# Mutating a minibinder against a TfoX/Sxy family protein

The target is a TfoX/Sxy family protein from Saprospirales.

Target sequence: MKENDAILAERIGDALMSKNIGYDHKRMFGGHCFMVDDKMLMGTYQGGLMVRVDPDTMDDLLKKKGVKPMIHGGKTMKAFLMVEAGLVVGDSDLEFWIDRCMDFNPRAKSSKK

Starting binder sequence: HESLEEQIRRTRRDAERYDREFQRMAAAGEEDEENENGLSFAEVFMASLFATNLLRQLEALAQ

Predicted complex (target, then binder):
Amino acid sequence: MKENDAILAERIGDALMSKNIGYDHKRMFGGHCFMVDDKMLMGTYQGGLMVRVDPDTMDDLLKKKGVKPMIHGGKTMKAFLMVEAGLVVGDSDLEFWIDRCMDFNPRAKSSKK
Amino acid sequence: HESLEEQIRRTRRDAERYDREFQRMAAAGEEDEENENGLSFAEVFMASLFATNLLRQLEALAQ
Repeated sequence: MKENDAILAERIGDALMSKNIGYDHKRMFGGHCFMVDDKMLMGTYQGGLMVRVDPDTMDDLLKKKGVKPMIHGGKTMKAFLMVEAGLVVGDSDLEFWIDRCMDFNPRAKSSKK
Repeated sequence: HESLEEQIRRTRRDAERYDREFQRMAAAGEEDEENENGLSFAEVFMASLFATNLLRQLEALAQ
């Protein structure tokens, strides 16, 4: 699964570059996290994506088979979804999720300045 | 050279630290805040998640 995560991370970086989006690619504990404007945009997790999206759109996105709420430490993470690998096979599929994340990113909370 | 056992101990310590901070921030309603080290709640969540995942992988190798 780590090998698949590395390949998916490269695809994310390539897609962001092709859209002229400035980003930081951070590695932590072998994971891949992509930051835009000092805010977490998305990352790889277990071969699929962890995405940060507008909470107001989550109910509709969760209707897609292979999209699940992100649950960690017994808590359901507001604004975060797990997207299974099967939903990001094609480049257009990846771009869909990037677009959802980019739509929310201006309103997402960042580190205080 | 760090042995597998040493990697497990270090990673467990890191996972426990970030999980404790994740739980503290969540319980305190600090989902829109930074901790004392300047990390956002989202960053603490991701660190906790990734460290926990790595720990499980290392523990599986030790069996």

All structures and outcomes here come from computational prediction, and none has been measured in an assay.

## F50A

With F50A included, the binder is predicted to underperform the starting design, which remains the incumbent, or best design so far. In the binder's second helix, Phe50 lies against target Met28, Phe29, Gly31, His32 and Tyr45. Alanine reaches only Met28 and Phe29. Other binder residues pick up contacts, but apparently these cannot replace the surface buried by the ring.

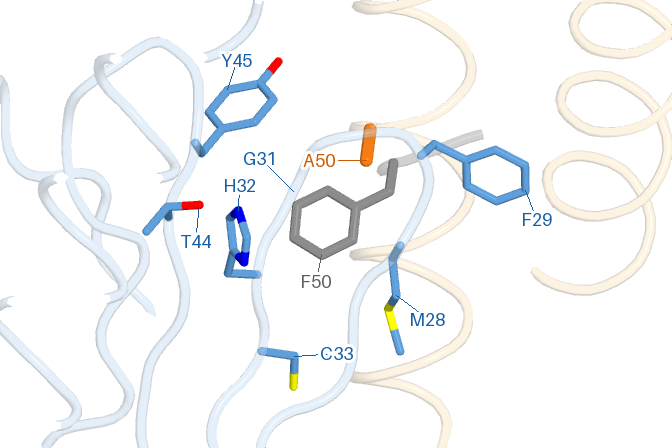
F50A beside target Met28, Phe29, Gly31, His32 and Tyr45, with the old side chain gray, the new one orange and target residues blue. Dashes in these pictures mark polar contacts in a single prediction; the text counts only contacts that most of the models share.

## A42V

Variant A42V shows a predicted gain in affinity and becomes the incumbent. Binder Ala42, early in the second helix, only grazes target Arg52 and Phe80, whereas valine rests firmly against Phe80. Its extra methyl groups probably fill space beside the aromatic ring, outweighing contacts lost at binder Met46 and Phe50.

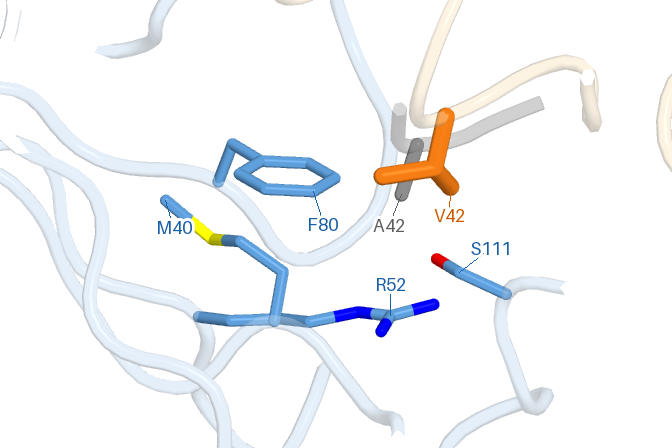
A42V with target Met40, Arg52, Phe80 and Ser111.

## E34V

The E34V variant is expected to bind more strongly than the incumbent, and replaces it. In the loop between the binder's helices, Glu34 hardly meets target Lys113. Valine makes steady contact, plausibly with the hydrocarbon part of the lysine. Binder Ser40 also gains a hydrogen bond to target Ser111, and binder Val42 reaches target Met40, so some benefit may be indirect.

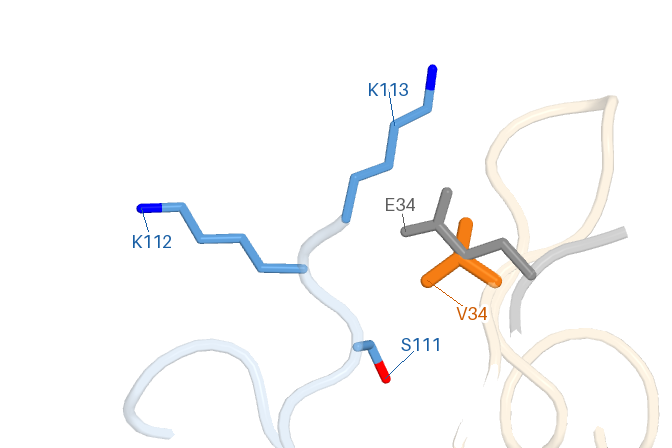
E34V with target Ser111, Lys112 and Lys113.

## A51R

A51R falls far below the incumbent in predicted binding and is discarded. Binder Ala51, in the second helix, sits against target Phe29. Arginine keeps that contact and adds a hydrogen bond to the Phe29 backbone, but binder Asp14 loses Phe29 and binder Ser40 loses its bond to target Ser111. The long side chain may crowd a close fit.

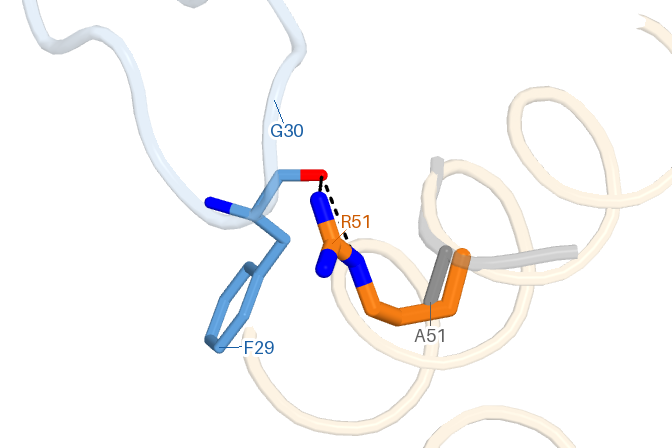
A51R with target Phe29 and Gly30.

## Q23H, E43S, M46L and A47R

Predicted affinity following Q23H, E43S, M46L and A47R is higher, and all four are carried forward. In the binder's first helix, His23 keeps glutamine's hydrogen bond to the backbone of target Gly73 and adds packing there. In the second, Ser43 gives up glutamate's salt bridge to target Lys26, while Leu46 meets the same target residues as methionine did: Met28, Cys33, Met40 and Met50. Binder Arg47 leans on target Phe29, which alanine only brushed. Closer packing may outweigh the lost charge pair, but this variant cannot apportion credit.

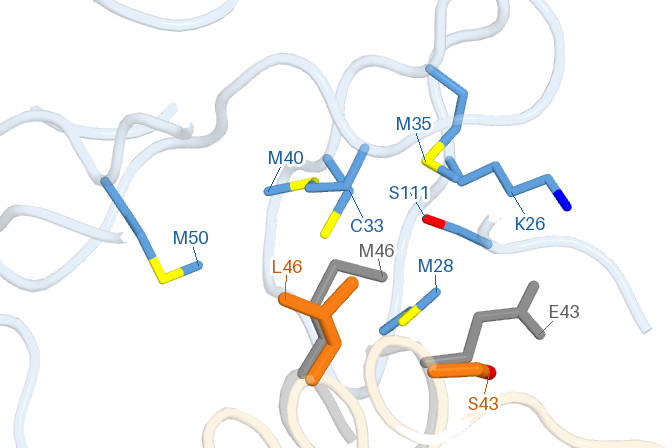
M46L and E43S with target Lys26, Met28, Cys33, Met40, Met50 and Ser111.

## D19M, S43E, F50Y and T52H

With D19M, S43E, F50Y and T52H, the binder is predicted to outbind the incumbent, and takes its place. Binder Met19, in the first helix, covers target His72 and Gly73, where aspartate scarcely reached His72. Binder Tyr50 retains phenylalanine's contacts with target Met28, Gly31, Cys33, Tyr45 and Met50, and adds a hydrogen bond to the backbone of target Thr44. The restored binder Glu43 only skims target Lys26 and Met28, and binder His52, like threonine, only skims target His72. Met19 and Tyr50 are plausible contributors, though neither mutation is tested alone.

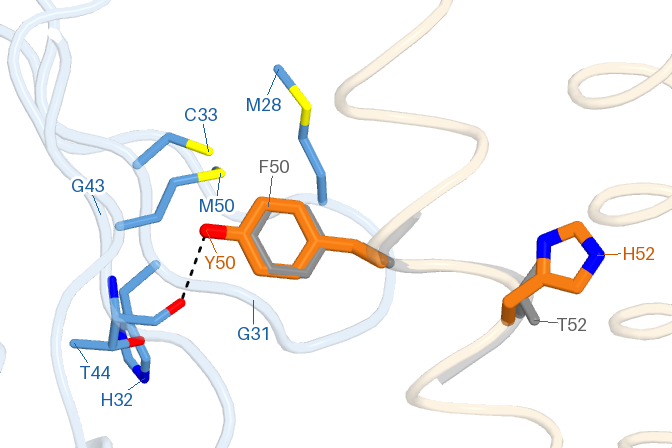
F50Y and T52H with target Met28, Gly31, Cys33, Thr44 and Met50.

## V42W, R47W, S48L and L49V

The variant combining V42W, R47W, S48L and L49V shows a large predicted loss in affinity and is dropped. All four lie in the binder's second helix. Trp42 extends from target Phe80 to Met77, and Trp47 from target Phe29 to Met28. Leu48 cannot make serine's hydrogen bond to target His72, although binder His52 gains one. The shorter Val49 keeps leucine's partners. Meanwhile, the first helix loses contacts with target His72 and Lys75. Added bulk may unseat it, but no single mutation can be blamed.

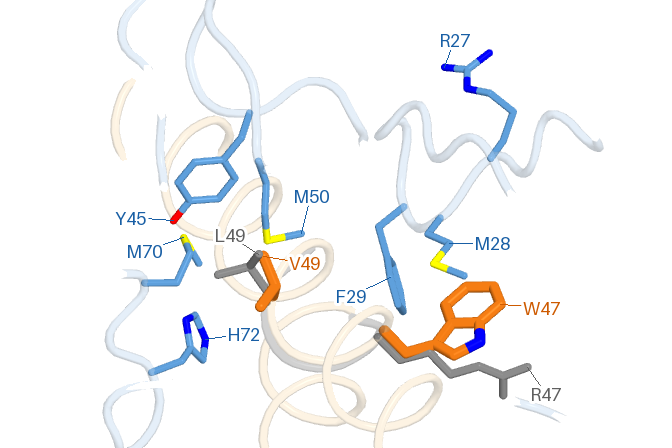
L49V and R47W with target Met28, Phe29, Tyr45, Met50, Met70 and His72.

## R47N

The R47N variant is expected to bind about as strongly as the incumbent, which keeps Arg47. Both side chains at this binder position rest on target Phe29, and contacts elsewhere are both gained and lost. Arginine's length and positive charge therefore seem dispensable.

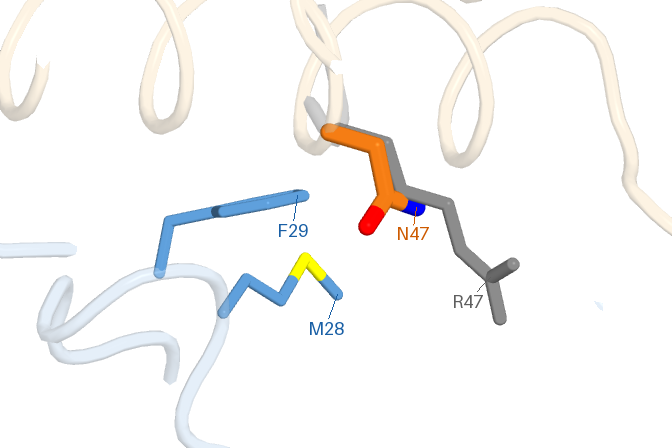
R47N with target Met28 and Phe29.

## F41Y

F41Y performs like the incumbent in the prediction and is not adopted. At the start of the binder's second helix, Phe41 touches target Lys75 and Met77, whereas tyrosine keeps only Met77. Binder Glu31 loses its salt bridge to Lys75, while hydrogen bonds appear to target His32, His72 and Ser111. These changes may roughly cancel.

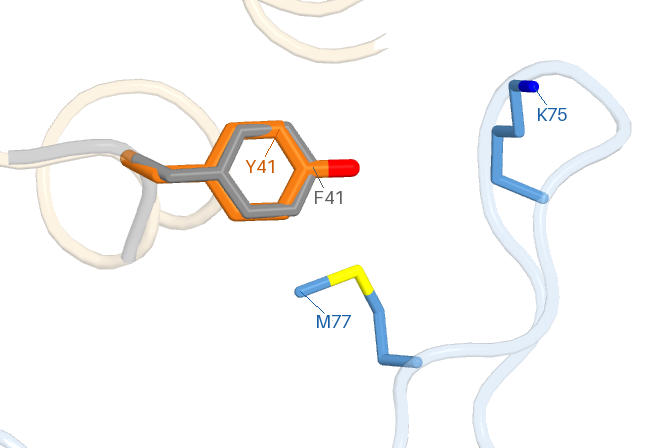
F41Y with target Lys75 and Met77.

## A51L

Computed affinity following A51L is far lower, and alanine stays. Binder Ala51 abuts target Phe29, but the leucine variant has no reliably predicted binding arrangement, so its contacts cannot be read. Since both charged arginine and nonpolar leucine fare badly here, limited room is the likeliest explanation.

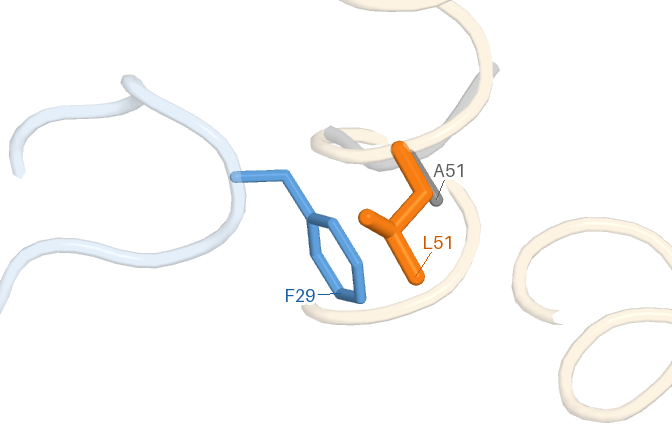
A51L laid onto the earlier design's pose, beside target Phe29.

## M19F, D32N, E43K and H52Y

With M19F, D32N, E43K and H52Y, the binder is predicted to fall far short of the incumbent, and the set is rejected. In the incumbent, Met19 meets target His72 and Gly73, and loop residue Asp32 meets target Lys109. Binder Glu43 and His52 lie loosely near target Lys26 and His72, respectively. The mutations enlarge side chains near His72 and remove negative charge near lysines. Either might hurt, but the model cannot place this variant with confidence, leaving the cause unresolved.

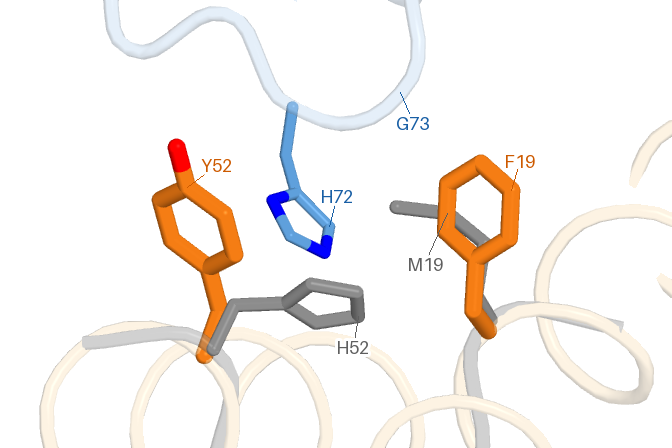
M19F and H52Y laid onto the earlier design's pose, beside target His72 and Gly73.

## F22L, F41R, E43D and L46Y

The variant combining F22L, F41R, E43D and L46Y shows a predicted loss in affinity and is set aside. Binder Phe22, in the first helix, spans target His72, Lys75 and Met77, but leucine only brushes His72. Binder Arg41 has no lasting target contact, forfeiting phenylalanine's hold on Lys75 and Met77. Binder Asp43 gains a hydrogen bond to target Ser111, and binder Tyr46 keeps leucine's partners. Removing both rings from around target Met77 is a plausible cause, although the effects cannot be separated.

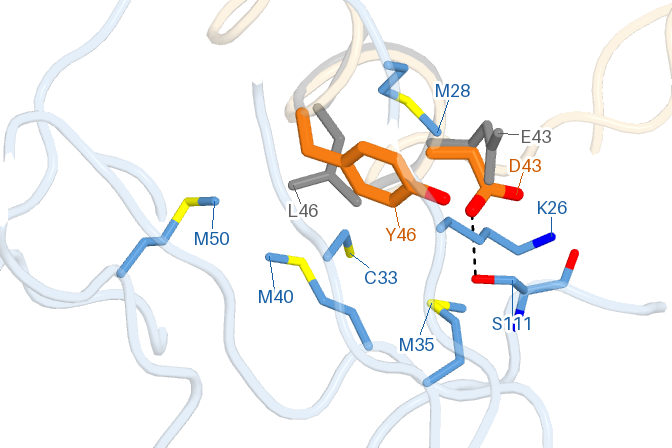
L46Y and E43D with target Lys26, Met28, Cys33, Met40, Met50 and Ser111.

## Y50G

The Y50G variant is expected to bind far more weakly than the incumbent, so tyrosine is retained. Binder Tyr50 fills the space among target Met28, Gly31, Cys33, Tyr45 and Met50 and bonds to the Thr44 backbone. Glycine merely grazes target Met28, Phe29 and Gly30, and its flexibility may also weaken the helix. New hydrogen bonds from binder Asn53 and Gln57 to Gly30 do not compensate. As with F50A, the site appears to need a large ring.

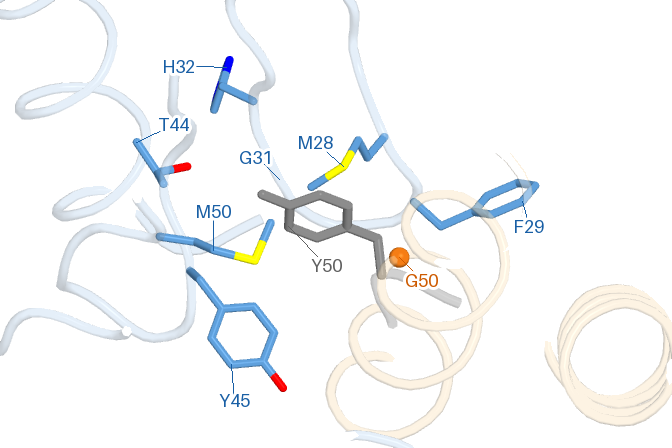
Y50G with target Met28, Phe29, Gly31, Thr44, Tyr45 and Met50.

## L49Q

L49Q greatly underperforms the incumbent in the prediction and is discarded. Binder Leu49 nestles among target Tyr45, Met50, Met70 and His72. Glutamine keeps only His72, to which it hydrogen-bonds. The binder shifts, and its Asp14 and Tyr18 leave target Phe29. A polar amide probably suits this largely hydrophobic patch poorly.

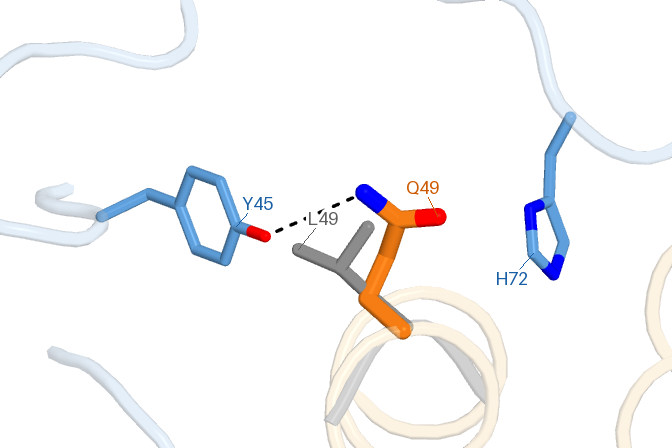
L49Q with the old binder laid onto the new pose, beside target Tyr45 and His72.

## N53S

Predicted affinity following N53S is essentially unchanged, and the incumbent stands. Binder Asn53, further along the second helix, lies against target Tyr45 and hydrogen-bonds to target Gln46. Serine loses the bond and hardly reaches Tyr45, suggesting that these contacts contribute little.

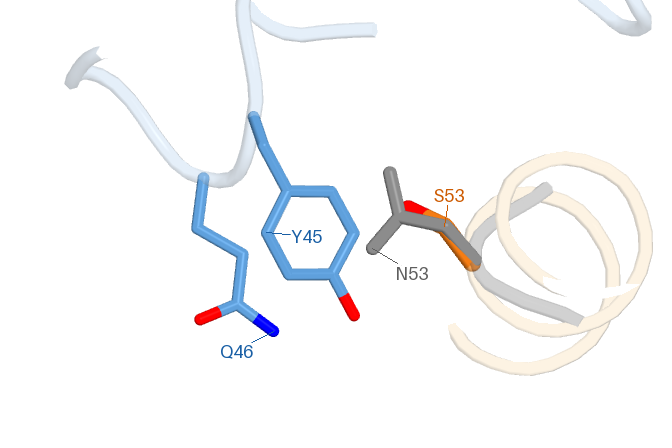
N53S with target Tyr45 and Gln46.

## L46M

With L46M, the binder is predicted to trail the incumbent by a wide margin, so leucine stays. Binder Leu46 contacts target Met28, Cys33 and Met40, while methionine misses Cys33. Binder Tyr50 also loses Cys33, and binder Asp14 and Tyr18 lose target Phe29. Branched, less flexible leucine may seat the helix better. Methionine did reach Cys33 in an earlier design, however, so that contact is an incomplete explanation. This reversal suggests that M46L contributed to the earlier combined gain.

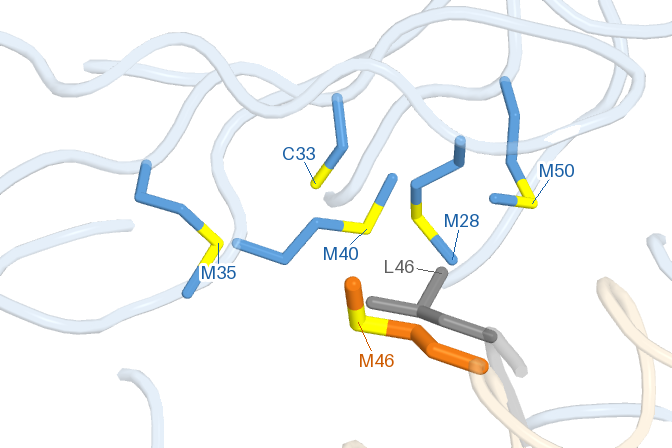
L46M with target Met28, Cys33, Met35, Met40 and Met50.

## The resulting design

The best design carries D19M, Q23H, E34V, A42V, M46L, A47R, F50Y and T52H, with position 43 back at glutamate. It is predicted to bind far better than the starting design, with a confidently modelled interface.

Final binder sequence: HESLEEQIRRTRRDAERYMREFHRMAAAGEEDEVNENGLSFVEVFLRSLYAHNLLRQLEALAQ

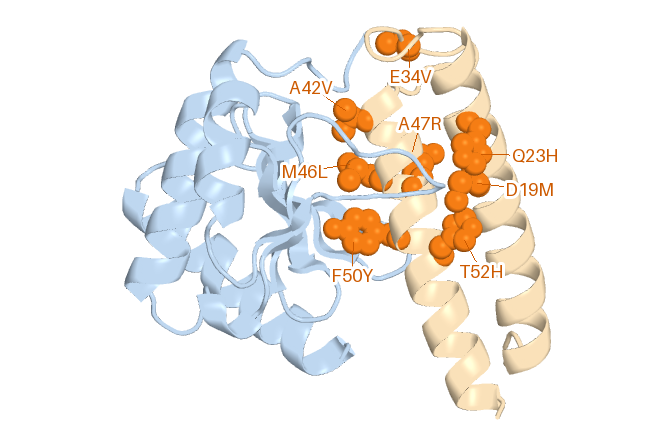
The final complex, with the target pale blue, the binder pale orange and side chains that differ from the start as orange spheres.

## What the target wants from a binder

The predictions favor a helix that lays well-fitted hydrophobic side chains across the target's methionine-rich strands. Binder position 50 calls for an aromatic ring near target Met28, Gly31 and Tyr45, with tyrosine also bonding to the Thr44 backbone. Leucine is favored at binder position 46, beside target Cys33 and Met40, and at 49, among target Tyr45, Met50, Met70 and His72. Binder position 51 should stay small against target Phe29. Valine improves predicted binding at binder position 42, against target Phe80, and at 34, against target Lys113.

Around the target's loop from His72 to Met77, the best design uses Met19, Phe22, His23, Phe41, Phe45 and Ser48. Evidence for these binder residues is weaker, since most change only in groups and Phe45 is never varied. Binder position 41 tolerates tyrosine, 47 asparagine and 53 serine.

The predictions argue against removing the ring at binder position 50, enlarging 51, making 49 polar or returning 46 to methionine. Across these variants, a new hydrogen bond does not make up for disrupted hydrophobic packing.